Engineer: The target is a signal-transduction protein from Oleiphilus messinensis: MANAIDVMNTNLVTAHPGEPVALVCRTMTECNVGAVLLVENESLVGIFTERDLLNNVIAPGLNPKSVSVGSVATANPKVVKPTQSITECVKILREQGFRHLPVVEEGKPVGIITTQDFLHFTPDENEQVGDAFKRSQQTDEEGFDPYEYLGSGGVGLPRC

The starting design is a 90-residue minibinder: GSYDGFIEIFEEAIEELKEILDSIDEMGEDEYTAYMLKFAMILIEFWDDFGDEFEDDDELRELMEEMLELLIEVIEMYDRMMELRLELRQ

Co-folded model of the target and the binder:
């Protein structure tokens, strides 16, 4: 049974909540990440995503150069410990409705997992993947293979 | 003028976003993220150049609004697709 620590990306992209949105977005672009962990005094205080950028900054017409990222980010995101099982992590991802799950130990971010990281698991390593496989076989008549190799040693996409 | 450059940029982005919607189920997360940040940076650059002194141009405003609506639609579709994939794989 795999745990969060076994799949998480440890090369974290972080920002201080006082930084302007424009600067944080340049960092996101340079690192090709869809989310940035907001850290203050070594503690996770929020997460800022491309959805937050569009819904909370651009759509309302706020100036990205003057608005602090902490004021428009998702505060107190749901998190997991490194020792939590993949099954529990997947449940939390589904419940929160977006694709990023910080991994935190004693308030400090130690990793991040995306939905893509979970999709790289083989069916044999996760009970919930097995259930999803049974459902997908019931609907596929055109030879679609939802178990296209995901590799147990697969890694998330590069983060800087 | 400088507005003319952004009209063309927004029109091209709108066309790209429509193509992305048509093929979103084939798009990997790295490629998706790169596109979304590319389009977001276009909007940020526009704001940087004209945000405090922006005069409403009906055509430019309509293009910007269309681009933003498509961006939000793409994000929503991608998130739903990835959630479904996770459900099917678990």
């Amino acid at each position: 049974m795999a745990n969060a620590i076994d799949v998480m990306n440890t090369n974290l992209v972080t920002a201080h909540p006082g930084e302007p949105v424009a600067l944080v977005c340049r960092t996101m672009t340079e690192c090709n990440v869809g989310a940035v962990l907001l850290v203050e005094n070594e503690s996770l205080v929020g997460i800022f995503t491309e959805r937050d950028l569009l819904n909370n900054v651009i759509a309302p017409g706020l100036n990205p150069k003057s608005v602090s990222v902490g004021s428009v980010a998702t505060a107190n995101p749901k998190v997991v410990k490194p020792t939590q099982s993949i099954t529990e992590c997947v449940k939390i991802l589904r419940e929160q409705g977006f694709r990023h799950l910080p991994v935190v130990e004693e308030g400090k971010p130690v990793g991040i997992i995306t939905t893509q990281d979970f999709l790289h698991f083989t069916p044999d390593e996760n009970e919930q993947v097995g259930d999803a496989f049974k459902r997908s076989q019931q609907t596929d008549e055109e030879g679609f293979d939802p178990y296209e190799y995901l590799g147990s040693g697969g890694v998330g996409l590069p983060r800087c | 003028g400088s507005y003319d450059g952004f009209i063309e940029i927004f029109e091209e982005a709108i066309e790209e976003l429509k193509e992305i919607l048509d093929s979103i189920d084939e798009m990997g997360e790295d490629e998706y993220t790169a596109y979304m940040l590319k389009f977001a940076m276009i909007l940020i650059e526009f704001w940087d150049d004209f945000g405090d002194e922006f005069e409403d141009d009906d055509e430019l405003r309509e293009l910007m609004e269309e681009m933003l609506e498509l961006l939000i639609e793409v994000i929503e579709m991608y998130d739903r697709m990835m959630e479904l994939r996770l459900e099917l794989r678990q």

Where does it sit?

Analyst: Binder helix 2 runs past target Cys25, Met28, Asn32 and Leu53 to the loop around Pro64. Helix 3 covers target Leu54, Arg51, Arg99 and Leu119. Every structure and every effect on binding here comes from computation, not experiment. Each candidate is built on the best design so far, the template, and compared with it.

Engineer: Say what p.Glu29Ser/p.Ala34Gln/p.Leu37Ile does to the interaction with the target.

Analyst: It is predicted to loosen it greatly. Binder position 29 loses its salt bridge to target Arg99. Gln34 hydrogen-bonds to target Asn32 and Ile37 reaches target Thr29, but the binder shifts, and its Asp30 and Thr33 let go of Asn32. No single mutation can be blamed.

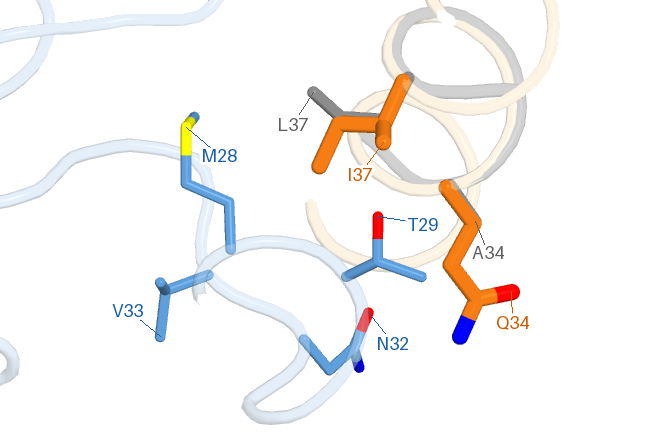
Mutations p.Leu37Ile/p.Ala34Gln by target Met28, Thr29 and Asn32, with the old binder overlaid on the new pose, old side chains gray, new ones orange and target residues blue. In every panel, a dashed line is a polar contact in that particular model; a bond that most other predictions lack is treated as absent in the text.

Engineer: Is complex formation favoured or disfavoured by p.Leu37Trp/p.Ala40Val/p.Ile44Phe?

Analyst: Strongly disfavoured, in the prediction. All three larger side chains gain contacts, and all press on target Leu53. The pose moves, which suggests that this face of helix 2 cannot accommodate so much added bulk.

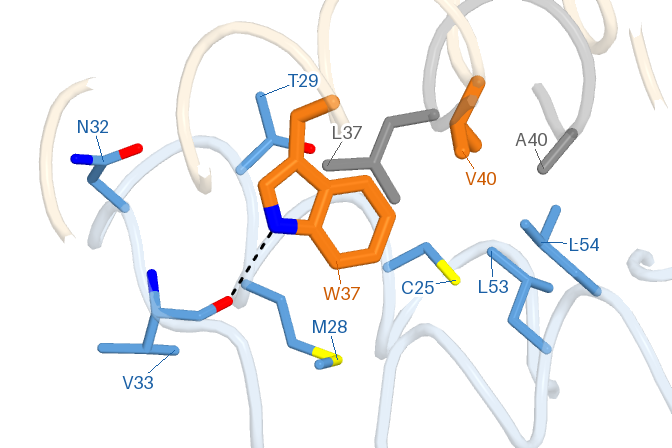
Mutations p.Leu37Trp/p.Ala40Val by target Cys25, Met28 and Leu53.

Engineer: Does p.Tyr32Trp/p.Ile44Arg/p.Met82Glu outperform the template at binding?

Analyst: No, it is predicted to underperform badly, and it cannot be placed reliably on the target. In the template, Ile44 lies against target Cys25, Leu53 and Pro64, and Met82 against target Arg99, Thr115, Gln116 and Leu119. Putting charges at two packed positions is a plausible cause.

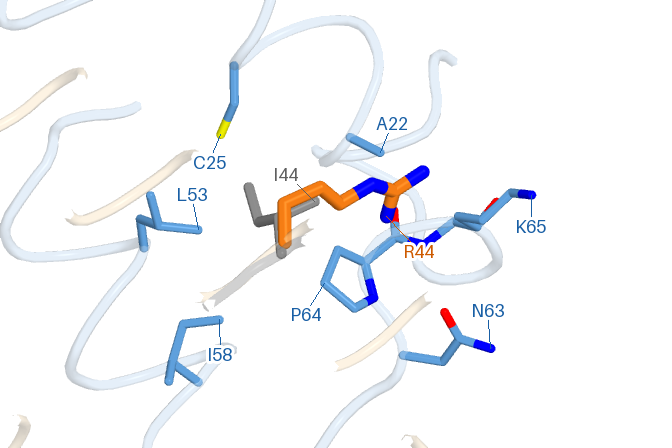
Mutation p.Ile44Arg, overlaid on the earlier pose, by target Cys25, Leu53 and Pro64.

Engineer: Is p.Leu43Trp/p.Leu68Gln/p.Tyr78Arg a stronger binder than the template?

Analyst: No, weaker as modelled. Binder Trp43 and Gln68 gain hydrogen bonds to the target backbone, but position 68 leaves target Leu54. Arg78 also puts a positive charge beside target Arg99, where tyrosine packs in the template, so repulsion may contribute.

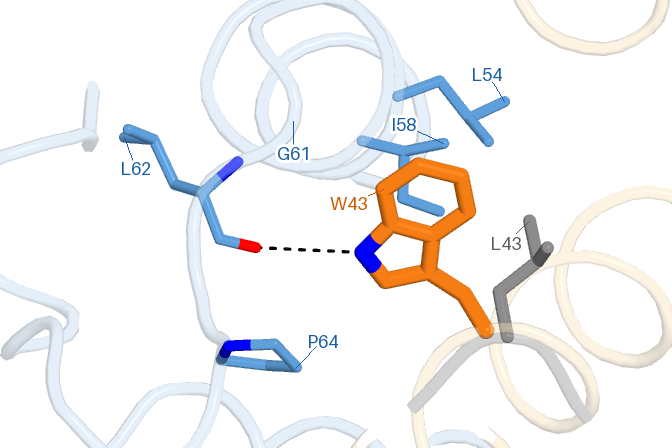
Mutation p.Leu43Trp by target Ile58, Gly61, Leu62 and Pro64.

Engineer: Estimate whether p.Asp30Val/p.Arg89Ile/p.Gln90Ile improves, impairs or maintains binding.

Analyst: It is expected to impair it. Val30 keeps the backbone hydrogen bond to target Asn32, and the isoleucines add packing on target Val90, Arg94, Phe118 and Thr122. Binder Trp47 loses its hydrogen bond to target Asn63, but the contacts offer no clear explanation.

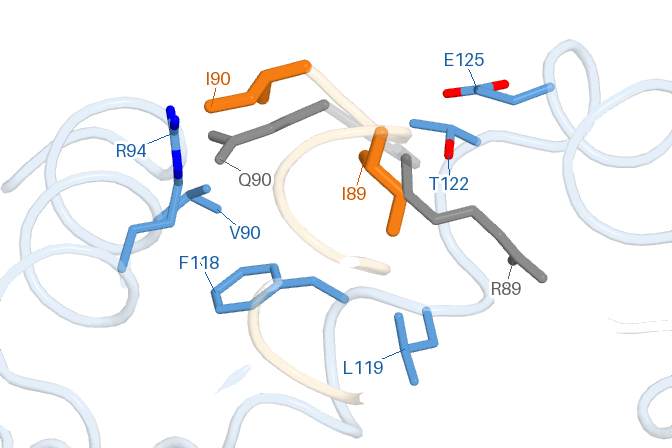
Mutations p.Arg89Ile/p.Gln90Ile by target Val90, Arg94 and Leu119, with the old binder overlaid.

Engineer: What does p.Glu29Leu/p.Met82Trp/p.Arg89Val do to the interaction?

Analyst: It loosens the modelled interaction. Leu29 packs against target Thr114 and Gln116 but cannot form the salt bridge to Arg99. Val89 gains target Phe121, while binder Trp82 and Arg85 lose target Leu119 as the pose shifts. The new packing apparently fails to repay those losses.

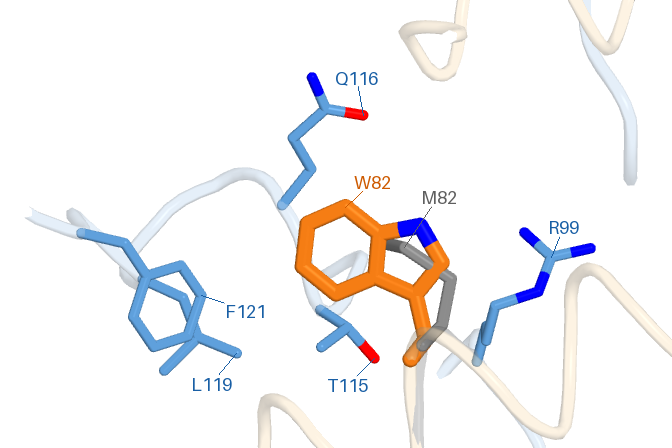
Mutation p.Met82Trp by target Arg99, Thr115, Gln116 and Leu119, with the old binder overlaid.

Engineer: Is complex formation favoured or disfavoured by p.Trp47Tyr/p.Asp48Gly?

Analyst: Favoured, by prediction, and this becomes the template. Binder position 47 leaves the target loop from Gly61 to Pro64 for target Ile58, and position 48 gives up its salt bridge to target Lys65. Those losses don't explain a gain, though smaller residues may let the helix settle better in its shifted pose.

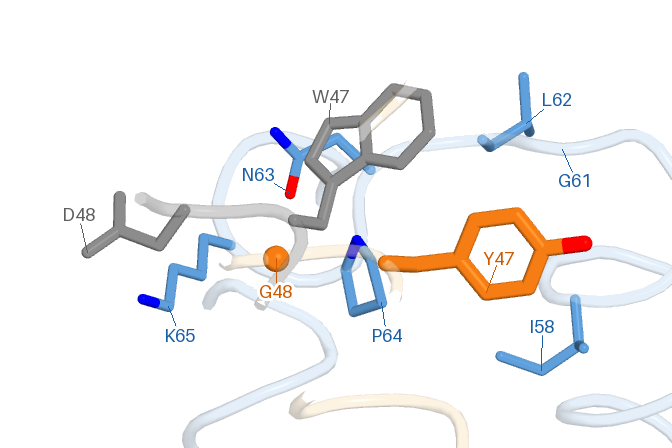
Mutations p.Trp47Tyr/p.Asp48Gly by target Ile58, Asn63, Pro64 and Lys65.

Engineer: Does p.Gly28Tyr/p.Met82Ile outperform this template?

Analyst: No, it is computed to underperform. Tyr28 reaches from a binder loop to target Gln116 and His120, but Ile82 lacks methionine's contacts with target Gln116 and Leu119. A long, flexible side chain may fit best there, though the paired mutation leaves that uncertain.

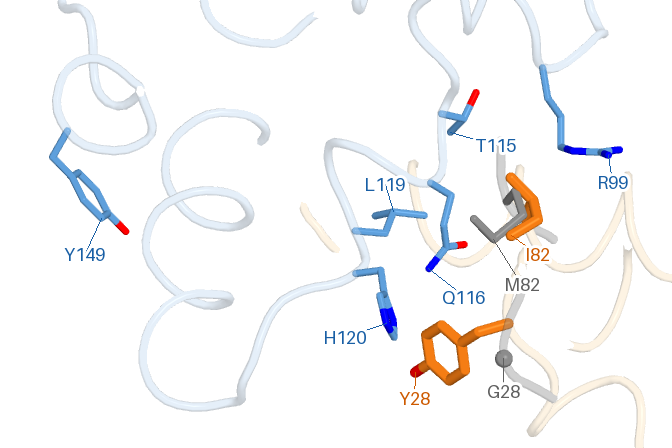
Mutations p.Met82Ile/p.Gly28Tyr by target Arg99, Gln116, Leu119 and His120.

Engineer: Is p.Gly28Asp/p.Ile44Leu a stronger binder?

Analyst: No, equivalent as predicted, so the template stays. Asp28 only grazes target Gln116. Leu44 keeps target Cys25 and Pro64 and trades Leu53 for Ile58, suggesting that this patch accepts another aliphatic residue of the same size.

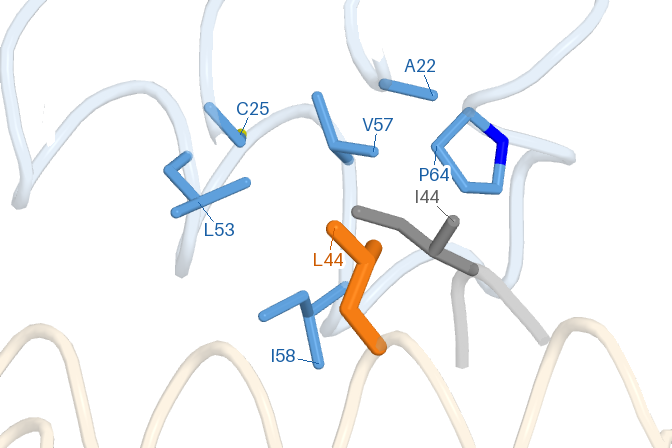
Mutation p.Ile44Leu by target Cys25, Leu53, Ile58 and Pro64.

Engineer: Estimate the effect of p.Tyr32Asp/p.Ile44Ser/p.Tyr47Arg on binding.

Analyst: It is expected to impair binding severely, and no dependable pose emerges. The mutations remove a tyrosine that hydrogen-bonds to target Glu50 and two side chains that cover the target's nonpolar surface around Leu53 and Ile58. A polar residue at binder position 44 is again a suspect, though never tested alone.

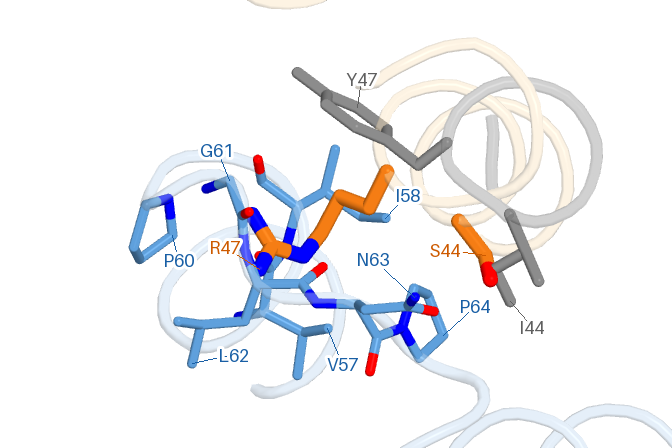
Mutations p.Ile44Ser/p.Tyr47Arg, overlaid on the earlier pose, by target Ile58 and Pro64.

Engineer: Say what p.Met36Arg/p.Glu87Ile does to the interaction.

Analyst: It loosens it sharply in the prediction. Arg36 gains a salt bridge to target Glu50, while Ile87 forfeits one to target Arg94. The pose changes and binder Met82 loses target Arg99 and Gln116, so the new pairing may come at the expense of existing packing.

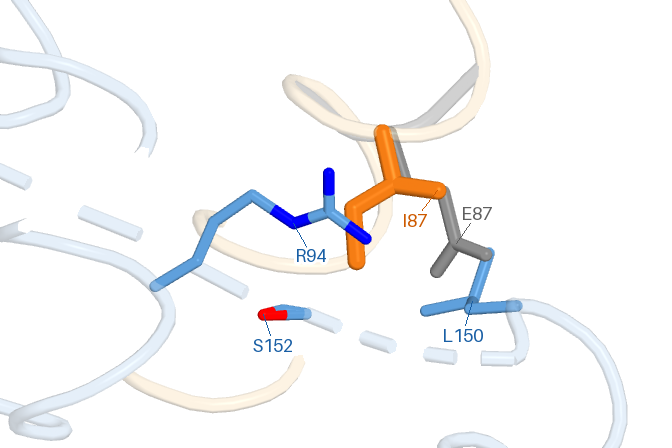
Mutation p.Glu87Ile by target Arg94, with the old binder overlaid.

Engineer: Is complex formation favoured or disfavoured by p.Gly28Ala/p.Ile75Leu/p.Glu76Asp?

Analyst: Favoured, as computed, and all three mutations enter the template. Asp76 forms a salt bridge with target Arg51, which the longer glutamate hardly meets. Leu75 keeps isoleucine's contacts with target Glu50, Arg51 and Leu54, and Ala28 makes no lasting contact. The salt bridge is a plausible contributor, but its effect is not isolated.

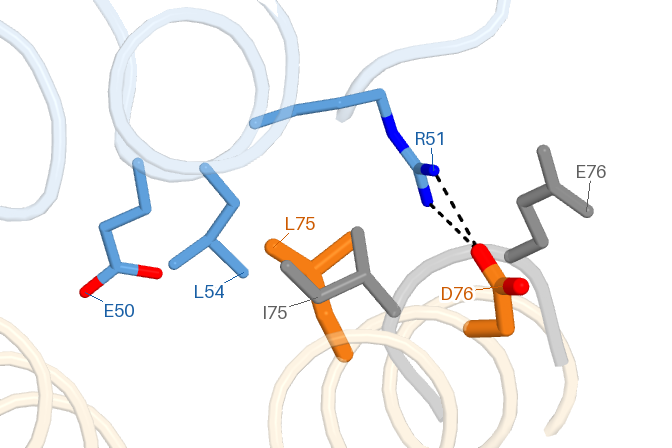
Mutations p.Ile75Leu/p.Glu76Asp by target Glu50, Arg51 and Leu54.

Engineer: Does p.Glu29Asp/p.Gly48Leu outperform the new template?

Analyst: No, they are predicted to perform alike, and the template is kept. Asp29 preserves the salt bridge to target Arg99, so either acid seems to serve. Leu48 adds packing on target Pro64 and Lys65, perhaps offset by binder Asp49 losing its salt bridge to that lysine.

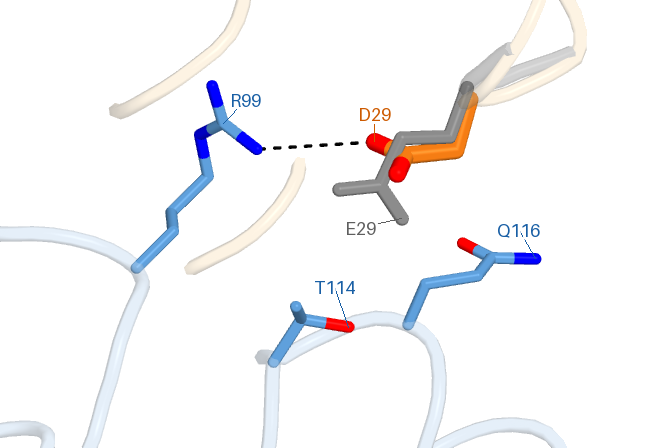
Mutation p.Glu29Asp by target Arg99, Thr114 and Gln116.

Engineer: Is p.Leu68Gln/p.Gln90Ser a stronger binder?

Analyst: No, equivalent as modelled, and it is not carried forward. Gln68 keeps target Ile58 but loses Leu54 and Ala59, while position 90 still only brushes target Arg94. This tolerance hints that the earlier setback involving p.Leu68Gln owes more to its companions, p.Leu43Trp/p.Tyr78Arg.

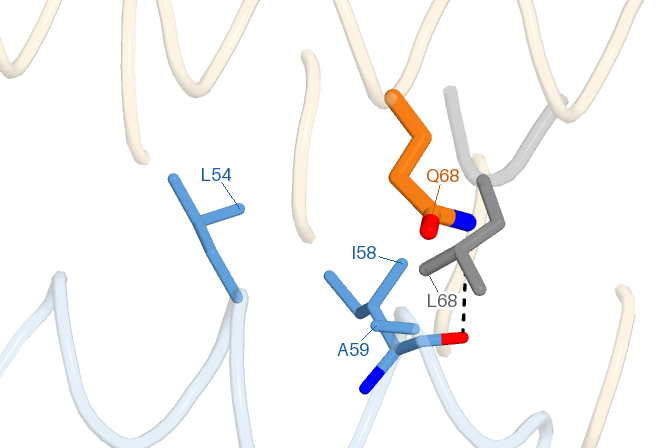
Mutation p.Leu68Gln by target Leu54, Ile58 and Ala59.

Engineer: Estimate whether p.Leu37Ile/p.Met41Arg improves, impairs or maintains binding.

Analyst: It is expected to impair it greatly. Binder position 41 leaves target Cys25 and hydrogen-bonds to Thr29, and Ile37 touches that threonine as well as target Met28. Losing methionine's nonpolar contact may matter, but p.Leu37Ile now appears in two large setbacks, so its branching near the helix backbone is also suspect.

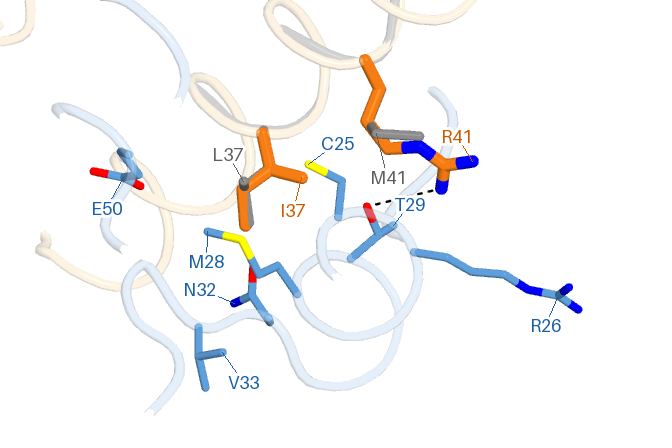
Mutations p.Leu37Ile/p.Met41Arg by target Cys25, Met28 and Thr29, with the old binder overlaid.

Engineer: What does p.Ala28Ser/p.Met36Arg/p.Leu86Arg do to the interaction?

Analyst: The predicted interaction is much looser. Ser28 makes no stable contact, and Arg86 abandons leucine's packing on target Val90, Arg94, Thr115 and Leu119. Arg36 again pairs with target Glu50 in a shifted pose, and binder Asp30, Thr33 and Ala34 lose target Asn32. Either arginine could be responsible.

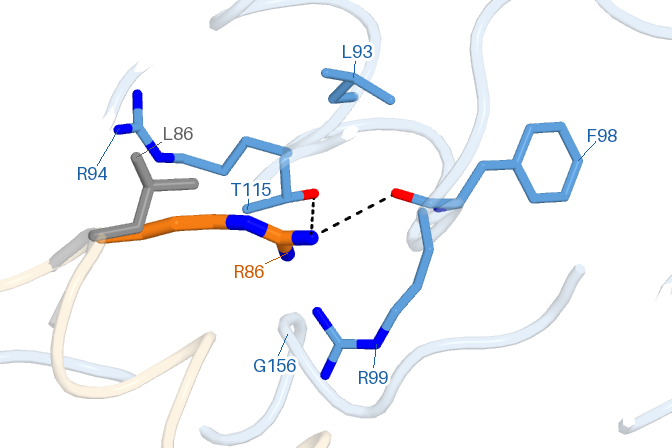
Mutation p.Leu86Arg by target Leu93, Arg94 and Thr115, with the old binder overlaid.

Engineer: Is complex formation favoured or disfavoured by p.Glu83Asp/p.Glu87Asp?

Analyst: Neither; predicted formation is unaffected, and the template stands. Asp83 retains the salt bridge to target Arg94, and Asp87 adds another. A second acid on the same arginine seems to bring little.

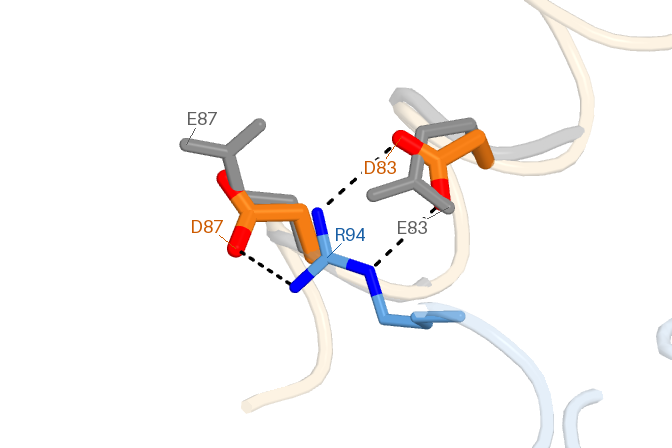
Mutations p.Glu83Asp/p.Glu87Asp by target Arg94, with the old binder overlaid.

Engineer: Does p.Glu26Asp/p.Tyr32His/p.Asp76Glu outperform the template?

Analyst: No, they perform alike in the prediction. Binder positions 26 and 32 make little or no contact either way. Glu76 loses the salt bridge to target Arg51, while binder Glu29 gains a hydrogen bond to target Thr114 and binder Met36 meets target Glu50. Either those gains compensate or the bridge matters less than it first appears.

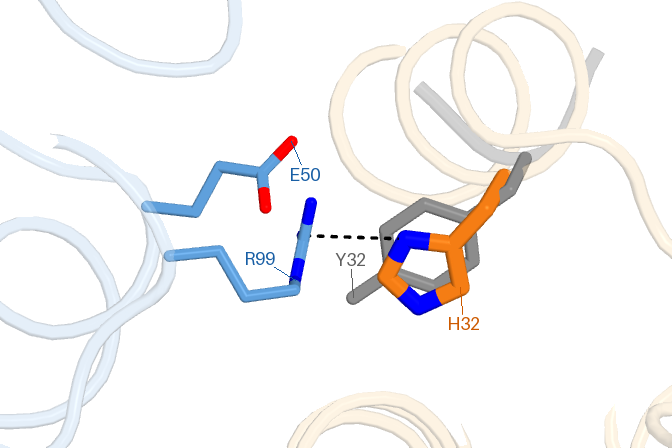
Mutation p.Tyr32His by target Glu50 and Arg99.

Engineer: Which design is best overall?

Analyst: The one carrying p.Gly28Ala/p.Trp47Tyr/p.Asp48Gly/p.Ile75Leu/p.Glu76Asp. It is predicted to bind far better than the start, with a confidently modelled interface. Its sequence is: GSYDGFIEIFEEAIEELKEILDSIDEMAEDEYTAYMLKFAMILIEFYGDFGDEFEDDDELRELMEEMLELLIEVLDMYDRMMELRLELRQ

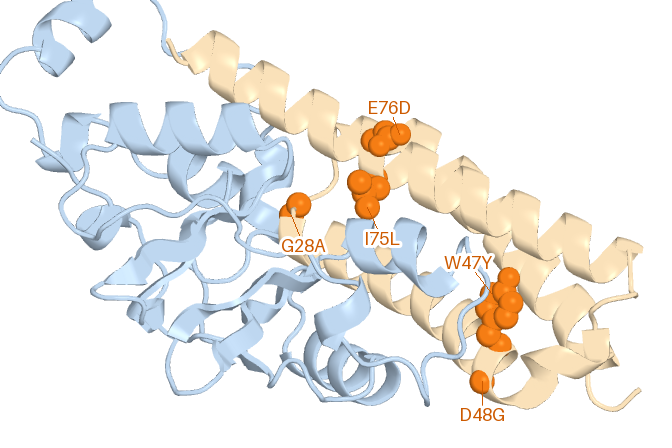
The final complex, with the target pale blue, the binder pale orange and side chains that differ from the start as orange spheres.

Engineer: What does this target want from a binder?

Analyst: The predictions favour moderately sized nonpolar side chains along both contacting helices. Binder Leu37, Met41, Leu43 and isoleucine or leucine at 44 cover target Cys25, Met28, Ile58 and Pro64. Binder Leu71, Ile72 and Leu75 gather around target Leu54, while Met82 and Leu86 cover target Thr115 and Leu119.

Around that core, they favour acids facing the target's basic residues: binder 29 and 79 at Arg99, 76 and 79 at Arg51, 83 at Arg94 and 49 at Lys65, though not every bridge looks essential. They also favour keeping the backbone hydrogen bonds to target Asn32, and tyrosine with glycine at binder 47 and 48 over the starting pair.

They disfavour charged or polar residues at binder 41, 44, 82 and 86, arginine at 36 or 78, loss of the acid at 29, and added bulk across 37, 40 and 44. Because the mutations come in groups, each of these is an inference, and extra contacts alone are a poor guide to predicted binding.